The target was the coagulation factor V-like protein of Hydra vulgaris.

Target sequence: MAIFKEKKYRCLLNIPSEVLPGITEKTQNSILTLTPPITAQYLRVLPKQWIGDYPCLKLKIIGCKYKEGCNVPLMKNLPESAYSASSSYSEKYSPSGVVEKRDGWCPYYRTNCWLQINFEEKVEITSIEMLLTYWKTALYSLQYSDDGLLWFNYSKTDKKN

Starting minibinder sequence: DKALHRLLKNIYAVQDALFEEIDETKDKKDKARLKKVLSKVDQYAQLVETIIRNGIKVDAKALRQEIKDFAFKPKNKAVLAKYGVTEKDFEGYN

Co-folded model of the target and the binder:
């Protein structure tokens, strides 16, 4: 009988940014409304605590796009090249694996790991749904950028951009 | 290169074992000690990750031995053994 490590949580020391809840119930997706929302072209999701051996991510991101209005699935029709990461556990868990139809993205290195999405235009991100994966991200932080070079930490107490 | 990657995976196993024990430990003094041990193991994980990512040349056997000697000090050895992590995991990379 294989021992399943579903309830293990990792807390890396010196986590400087505000953390957000991900998968806290092992059978339930997590939906987080961002207040304030994020206006940016690039988003990084940085796992800080996880259930299992690695922090994996599978995401649905909703927001607003110019001329398409709000409640729009922001990841729809993004090319594979829109996704990048600090590392990947394997080809099966590559950065584009983060999409709903895939098995998730999982890093190879667990320290200071991130998954990046280029929405290809400036968008307003209003909600993040985290879908169930075998290994789960329980807490994460967010960074955002307009150019992929200068990054800002998201905090619920920060003003809207 | 293969030796450093195997070392990293073994350090992760030590982290996992310590985290589980910390979570189950009720005594504040014991928990605080385990957190200090885990903090040092986290530093070793970060170091090895940095070495691999940047292609830094190191004596992998010496690094592995230093980490093994720290992780398997008598008090830590008993904790790690509870979770199936032993000195053998840090030996014989072929």
């Amino acid at each position: 009988m294989a021992i399943f490590k579903e309830k293990k949580y990792r807390c890396l020391l010196n986590i400087p940014s505000e953390v957000l809840p991900g998968i806290t119930e092992k059978t339930q997706n997590s939906i987080l409304t961002l207040t304030p929302p994020i206006t940016a072209q690039y988003l990084r999701v940085l796992p800080k605590q996880w259930i299992g051996d690695y922090p994996c991510l599978k995401l649905k991101i909703i927001g607003c796009k110019y001329k398409e209005g709000c409640n729009v699935p922001l990841m729809k029709n993004l090319p594979e090249s829109a996704y990048s990461a600090s590392s990947s556990y394997s080809e099966k868990y590559s950065p584009s694996g983060v999409v709903e139809k895939r098995d998730g993205w999982c890093p190879y290195y667990r320290t200071n790991c991130w998954l990046q999405i280029n929405f290809e235009e400036k968008v307003e991100i209003t909600s993040i749904e985290m879908l169930l994966t075998y290994w789960k991200t329980a807490l994460y932080s967010l960074q955002y950028s307009d150019d992929g070079l200068l990054w800002f930490n998201y905090s619920k107490t920060d003003k809207k951009n | 290169d293969k030796a450093l990657h195997r070392l990293l995976k073994n350090i992760y196993a030590v982290q996992d074992a310590l985290f589980e024990e910390i979570d189950e430990t009720k005594d504040k003094k014991d928990k605080a000690r385990l957190k200090k041990v885990l903090s040092k193991v986290d530093q070793y994980a970060q170091l090895v990750e940095t070495i691999i990512r940047n292609g830094i040349k190191v004596d992998a056997k010496a690094l592995r031995q230093e980490i093994k000697d720290f992780a398997f000090k008598p008090k830590n050895k008993a904790v790690l053994a509870k979770y199936g992590v032993t000195e053998k995991d840090f030996e014989g990379y072929n």

None of these binders was made or assayed; all structures and binding effects are computed predictions.

The first design changed phenylalanine 19 to tryptophan in the binder's first helix, where the phenyl ring lay against target Lys8, Tyr9 and Arg10. The substitution was predicted to hurt binding severely. No reliable complex emerged, perhaps because the larger, rigid indole did not fit there. The starting design remained the parent.

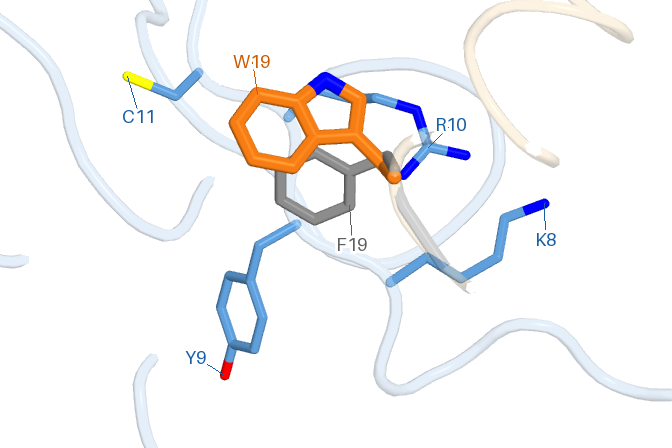
Phenylalanine 19 to tryptophan, overlaid on the parent's pose near target Lys8, Tyr9 and Arg10, with the old side chain gray, the new one orange and target residues blue. Each close-up shows one of several predicted models, with close polar atoms joined by dashes; a bond that most other predictions lack is treated as absent in the text.

Phenylalanine 19 to valine was paired with glutamate 20 to methionine, replacing the same ring and an acid that formed a salt bridge with target Lys8. Swapping these in gave a much weaker predicted binder. It had no dependable pose, and the shorter side chain, the lost charge or both could have been responsible.

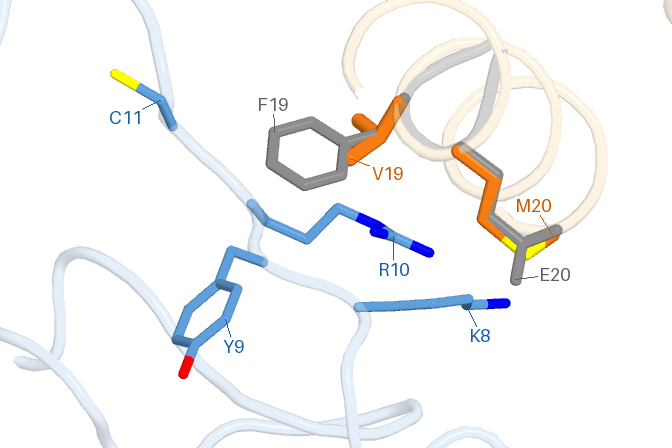
Phenylalanine 19 to valine and glutamate 20 to methionine, overlaid near target Lys8, Tyr9 and Arg10.

In the second helix, glutamine 46 to glutamate altered a residue resting on target Thr111. The computed verdict was a greatly improved binder. Glu46 kept that contact and added a hydrogen bond to target Asn112, plausibly because a carboxylate is a stronger acceptor than an amide. This design became the parent.

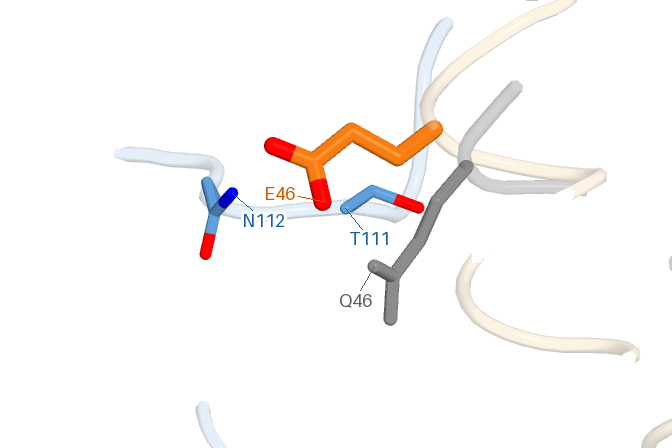
Glutamine 46 to glutamate, with target Thr111 and Asn112.

Phenylalanine 19 to histidine and glutamate 20 to lysine changed residues that, in this parent, made no consistent contact with the target. Together they seemed likely to make the binder hold less tightly. The pose shifted, with His19 meeting target Tyr9 and Arg10 while Lys20 stayed free. Added positive charge near a basic patch may have been unfavorable, although the contacts did not establish a cause.

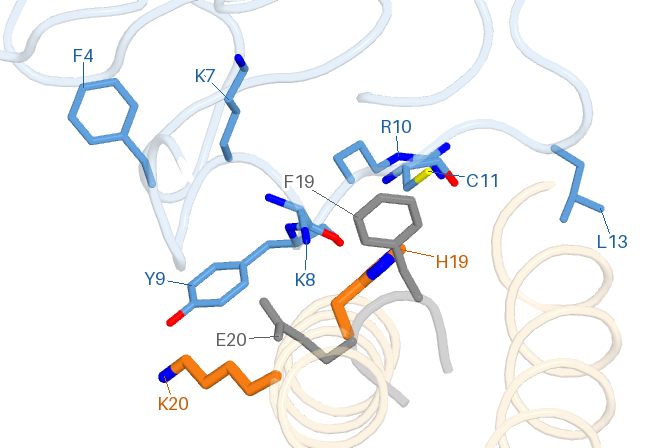
Phenylalanine 19 to histidine and glutamate 20 to lysine, near target Lys7, Lys8, Tyr9 and Arg10.

Another design combined tyrosine 12 to glutamate, aspartate 42 to valine and arginine 53 to tyrosine. In the first helix, Tyr12 packed against target Tyr54 and Arg110 and was hydrogen-bonded to the latter. In the second, Asp42 had no stable contact and Arg53 grazed target Tyr109. The combination was predicted to be highly detrimental. It yielded no credible complex, and this design alone could not apportion the blame.

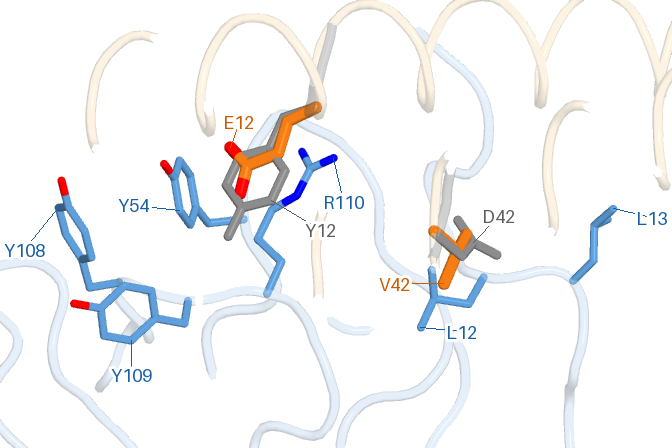
Tyrosine 12 to glutamate and aspartate 42 to valine, overlaid near target Tyr54, Tyr109 and Arg110.

Leucine 8 to methionine and arginine 53 to glutamine approached target Tyr109 from both helices; the leucine had packed against it and the arginine had only brushed it. The pair was predicted to help binding. Met8 reached target Tyr108 as well as Tyr109, Gln53 settled against Tyr109, and binder Lys9 gained contact with Tyr108. Flexible, uncharged side chains may have fitted these rings more closely, though neither substitution was tried alone. This design became the parent.

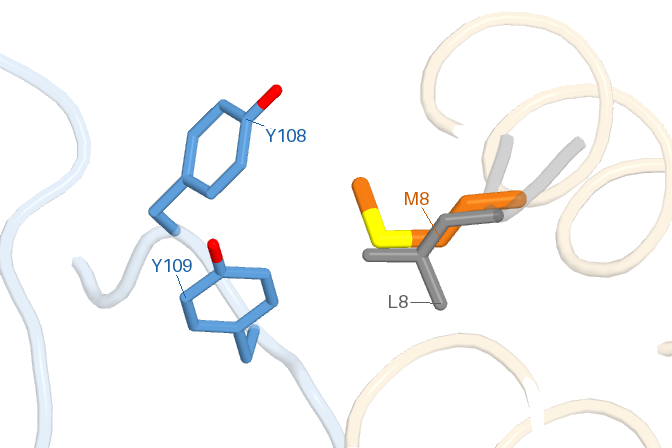
Leucine 8 to methionine, with target Tyr108 and Tyr109.

Tyrosine 12 to glutamate was then made by itself, replacing the ring that lay against target Tyr54 and Arg110. The binder ended up far weaker in the prediction, with no trustworthy pose. Although glutamate can pair with arginine, it apparently could not stand in for a broad aromatic surface.

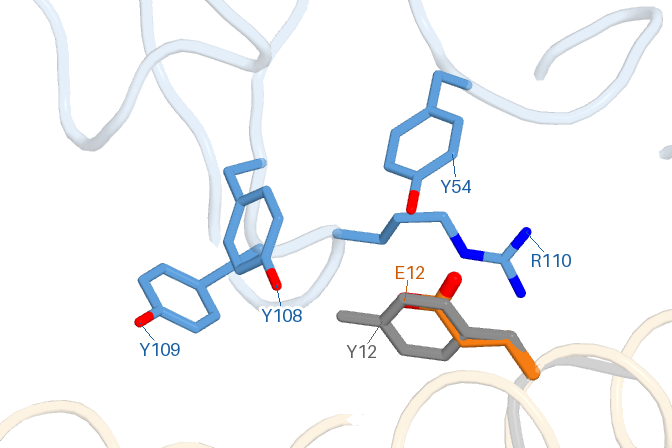
Tyrosine 12 to glutamate, overlaid near target Tyr54 and Arg110.

Tyrosine 12 to glutamine came with phenylalanine 19 to leucine and glutamate 46 to aspartate. Tyr12 held its usual contacts, Phe19 now touched target Lys8, Tyr9, Arg10 and Gln49, and Glu46 engaged target Thr111 and Asn112. The predicted verdict was a badly impaired binder. No binding mode could be assigned with confidence. Losing Tyr12 might have sufficed, so little was learned about the other substitutions.

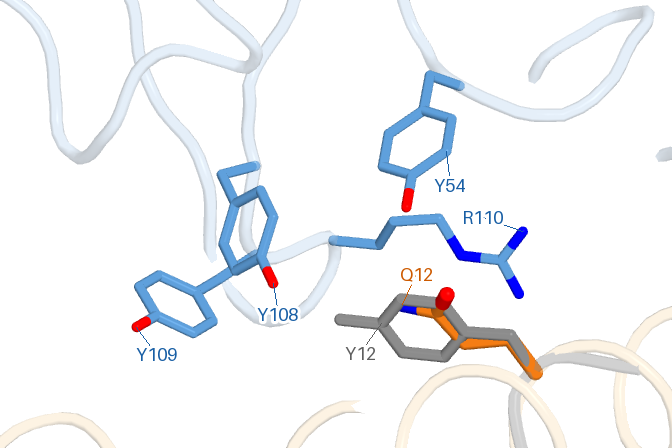
Tyrosine 12 to glutamine, overlaid near target Tyr54 and Arg110.

Tyrosine 12 to arginine was combined with glutamate 20 to proline and glutamate 49 to glycine. Beyond the tyrosine's contacts, Glu20 skimmed target Lys7, while Glu49, in the second helix, packed on target Tyr109 and Thr111 and hydrogen-bonded to the Arg110 and Thr111 backbone and the Thr111 side chain. This design was expected to bind far less tightly. It found no convincing pose. Well-connected side chains had been removed, and proline and glycine both tend to destabilize helices, leaving several possible causes.

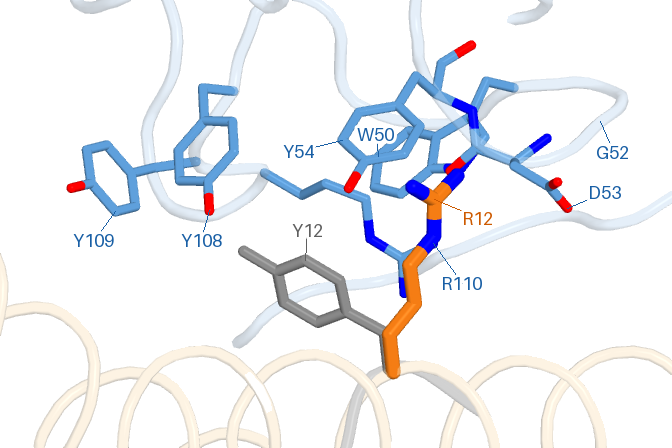
Tyrosine 12 to arginine, overlaid near target Tyr54, Tyr108 and Arg110.

Phenylalanine 19 to arginine replaced the ring beside target Lys8, Tyr9, Arg10 and Gln49. The predicted effect was essentially inconsequential. In a shifted pose, Arg19 lay against Trp50 on a target strand but also approached the like charge of target Arg110, so gains and costs may have cancelled. The parent was retained.

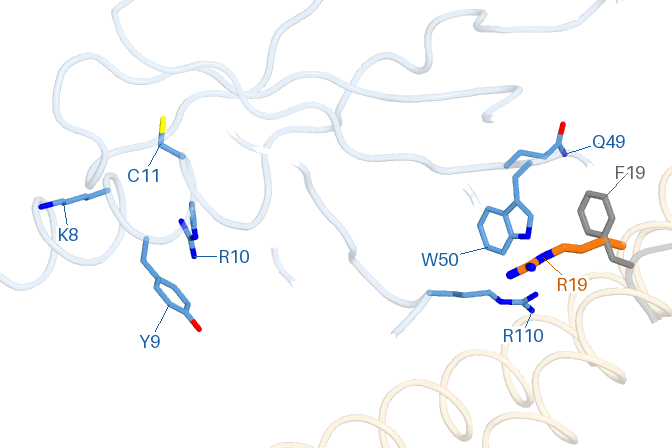
Phenylalanine 19 to arginine, with target Tyr9, Arg10, Trp50 and Arg110.

Phenylalanine 19 to arginine was repeated alongside glutamate 46 to leucine and asparagine 54 to lysine. Glu46 had contacted target Thr111 and Asn112, whereas Asn54, also in the second helix, had no lasting partner. Together these were predicted to help binding. The pose shifted and Arg19 again met target Trp50; Leu46 kept the Thr111 contact without the hydrogen bond, and Lys54 remained unengaged. Since Arg19 alone had been neutral, the gain presumably required one or both of the others, perhaps through leucine's nonpolar fit against threonine. This design became the parent.

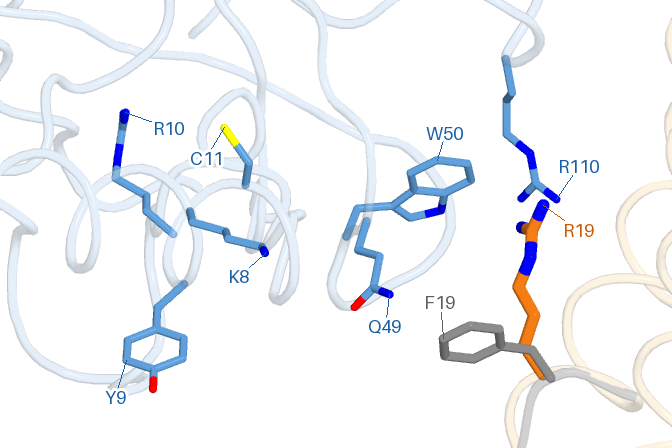
Phenylalanine 19 to arginine, with target Arg10, Gln49, Trp50 and Arg110.

Histidine 5 to tyrosine, glutamine 15 to phenylalanine and glutamate 49 to leucine each replaced a hydrogen-bonding residue. In the first helix, His5 had bonded to target Tyr108 and Gln15 to target Arg110; Glu49 had gripped the target loop from Tyr109 to Thr111. Swapping these in left a much weaker predicted binder. It adopted a different pose, with Tyr5 disengaged, Phe15 against target Tyr109 and Thr111, and Leu49 just reaching target Leu12 and Trp50. The lost hydrogen bonds had probably helped orient the helices.

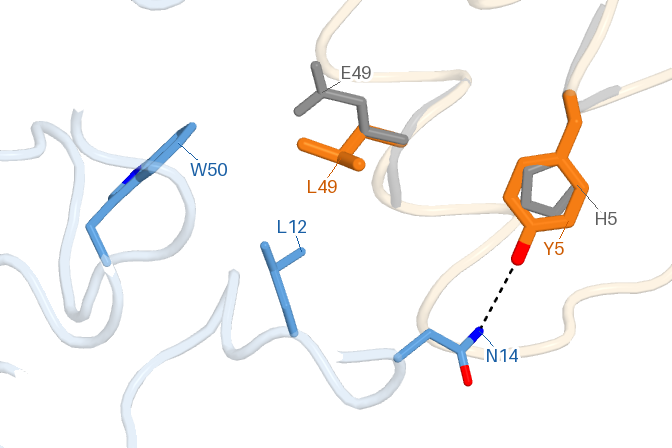
Glutamate 49 to leucine and histidine 5 to tyrosine, with the parent overlaid on the new pose near target Leu12, Asn14 and Trp50.

Tyrosine 12 to lysine put a flexible cation where the ring had met target Tyr54 and Arg110. The computed verdict was a severely impaired binder, without a reliable pose. Since an acid had also fared badly here, the missing tyrosine seemed a better explanation than charge repulsion alone.

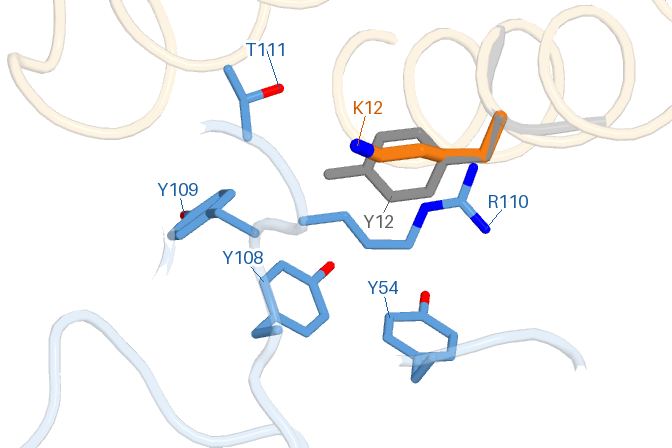
Tyrosine 12 to lysine, overlaid near target Tyr54 and Arg110.

Aspartate 16 to glutamate was paired with isoleucine 52 to leucine. Asp16, in the first helix, formed a salt bridge with target Arg110 close to target Asp53, and Ile52, in the second, rested on target Tyr109. The pair was expected to bind far less tightly. No dependable complex formed in the model, suggesting that exact length or branching mattered at one or both positions.

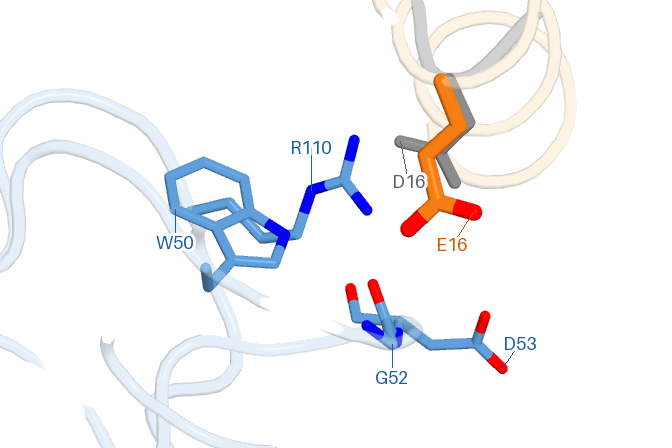
Aspartate 16 to glutamate, overlaid near target Asp53 and Arg110.

Glutamine 53 to phenylalanine changed another residue lying against target Tyr109. The substitution was predicted to be strongly detrimental. Phe53 did not stack on the tyrosine and made no persistent target contact. A rigid ring may have been unable to reach as glutamine did, though this hardly explained the size of the loss.

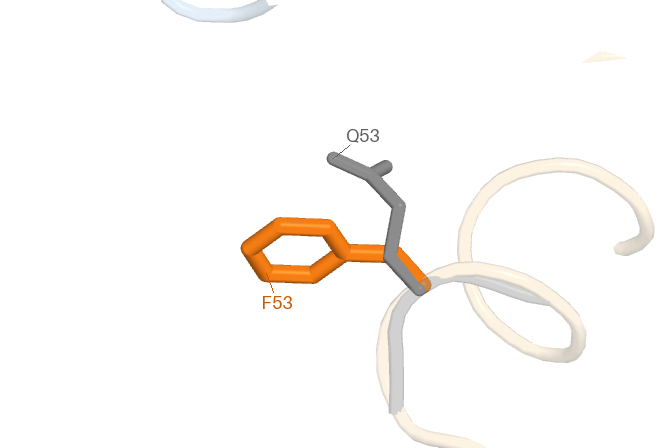
Glutamine 53 to phenylalanine, with the parent overlaid on the new pose and no target residue near enough to draw.

Alanine 45 to leucine enlarged a second-helix residue that lightly touched target Thr111. This was predicted to hurt binding. Leu45 packed against target Arg110 and Thr111, and binder Arg19 gained a hydrogen bond to the backbone of target Gly52. However, the pose shifted, costing binder His5 its hydrogen bond to target Tyr108 and Lys9 its packing there. The added bulk probably levered the binder away from that ring.

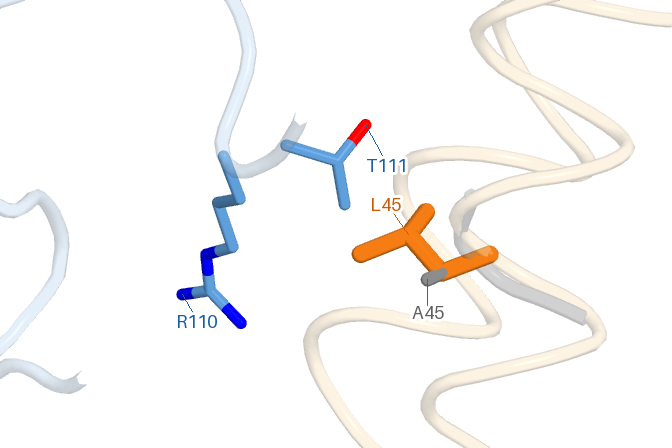
Alanine 45 to leucine, with the parent overlaid on the new pose beside target Arg110 and Thr111.

Lysine 9 to glutamate accompanied glutamate 49 to threonine. Lys9 had lain along target Tyr108, and Glu49 had hydrogen-bonded to target Arg110 and Thr111. With both swapped in, the predicted binder was far weaker and had no credible pose. Threonine was probably too short to reach the loop backbone, and glutamate may have suited the aromatic ring less than lysine, but the effects were not separated.

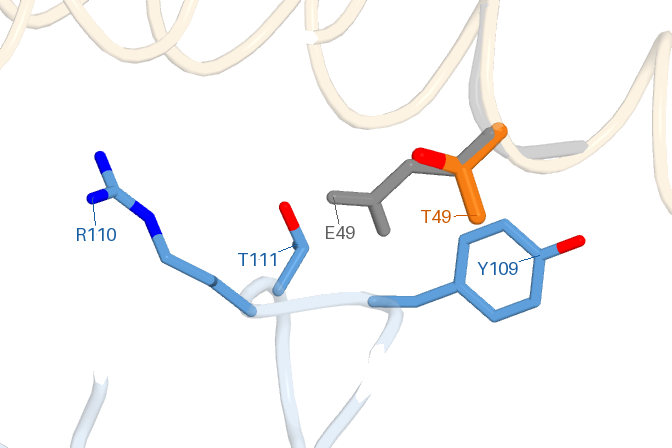
Glutamate 49 to threonine, overlaid near target Tyr109, Arg110 and Thr111.

The best design overall therefore carried Met8, Arg19, Leu46, Gln53 and Lys54. It had a confidently modelled interface and was predicted to bind far better than the starting design.

Final sequence: DKALHRLMKNIYAVQDALREEIDETKDKKDKARLKKVLSKVDQYALLVETIIQKGIKVDAKALRQEIKDFAFKPKNKAVLAKYGVTEKDFEGYN

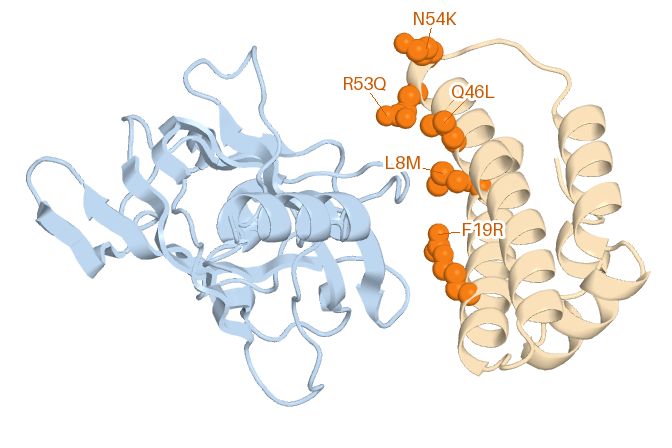
The final complex, with the target pale blue, the binder pale orange and side chains differing from the start as orange spheres.

The predictions favored a binder whose helices clasped the target loop from Tyr108 to Thr111. Binder Tyr12, against target Tyr54 and Arg110, was the clearest requirement. Glu49 supplied hydrogen bonds to the loop backbone, Gln15 and Asp16 offered polar and acidic partners to target Arg110, and His5 and Lys9 held target Tyr108, although these were only altered in combinations. Around target Tyr109, the favored set was a flexible Met8, a branched Ile52 and an uncharged Gln53. Position 46 did well with glutamate or, alongside other substitutions, leucine, and position 19 accepted phenylalanine or arginine. The predictions argued against replacing Tyr12 with a charged residue, stripping away the hydrogen bonds to the loop, and introducing tryptophan at 19, leucine in place of the small Ala45, or phenylalanine at 53.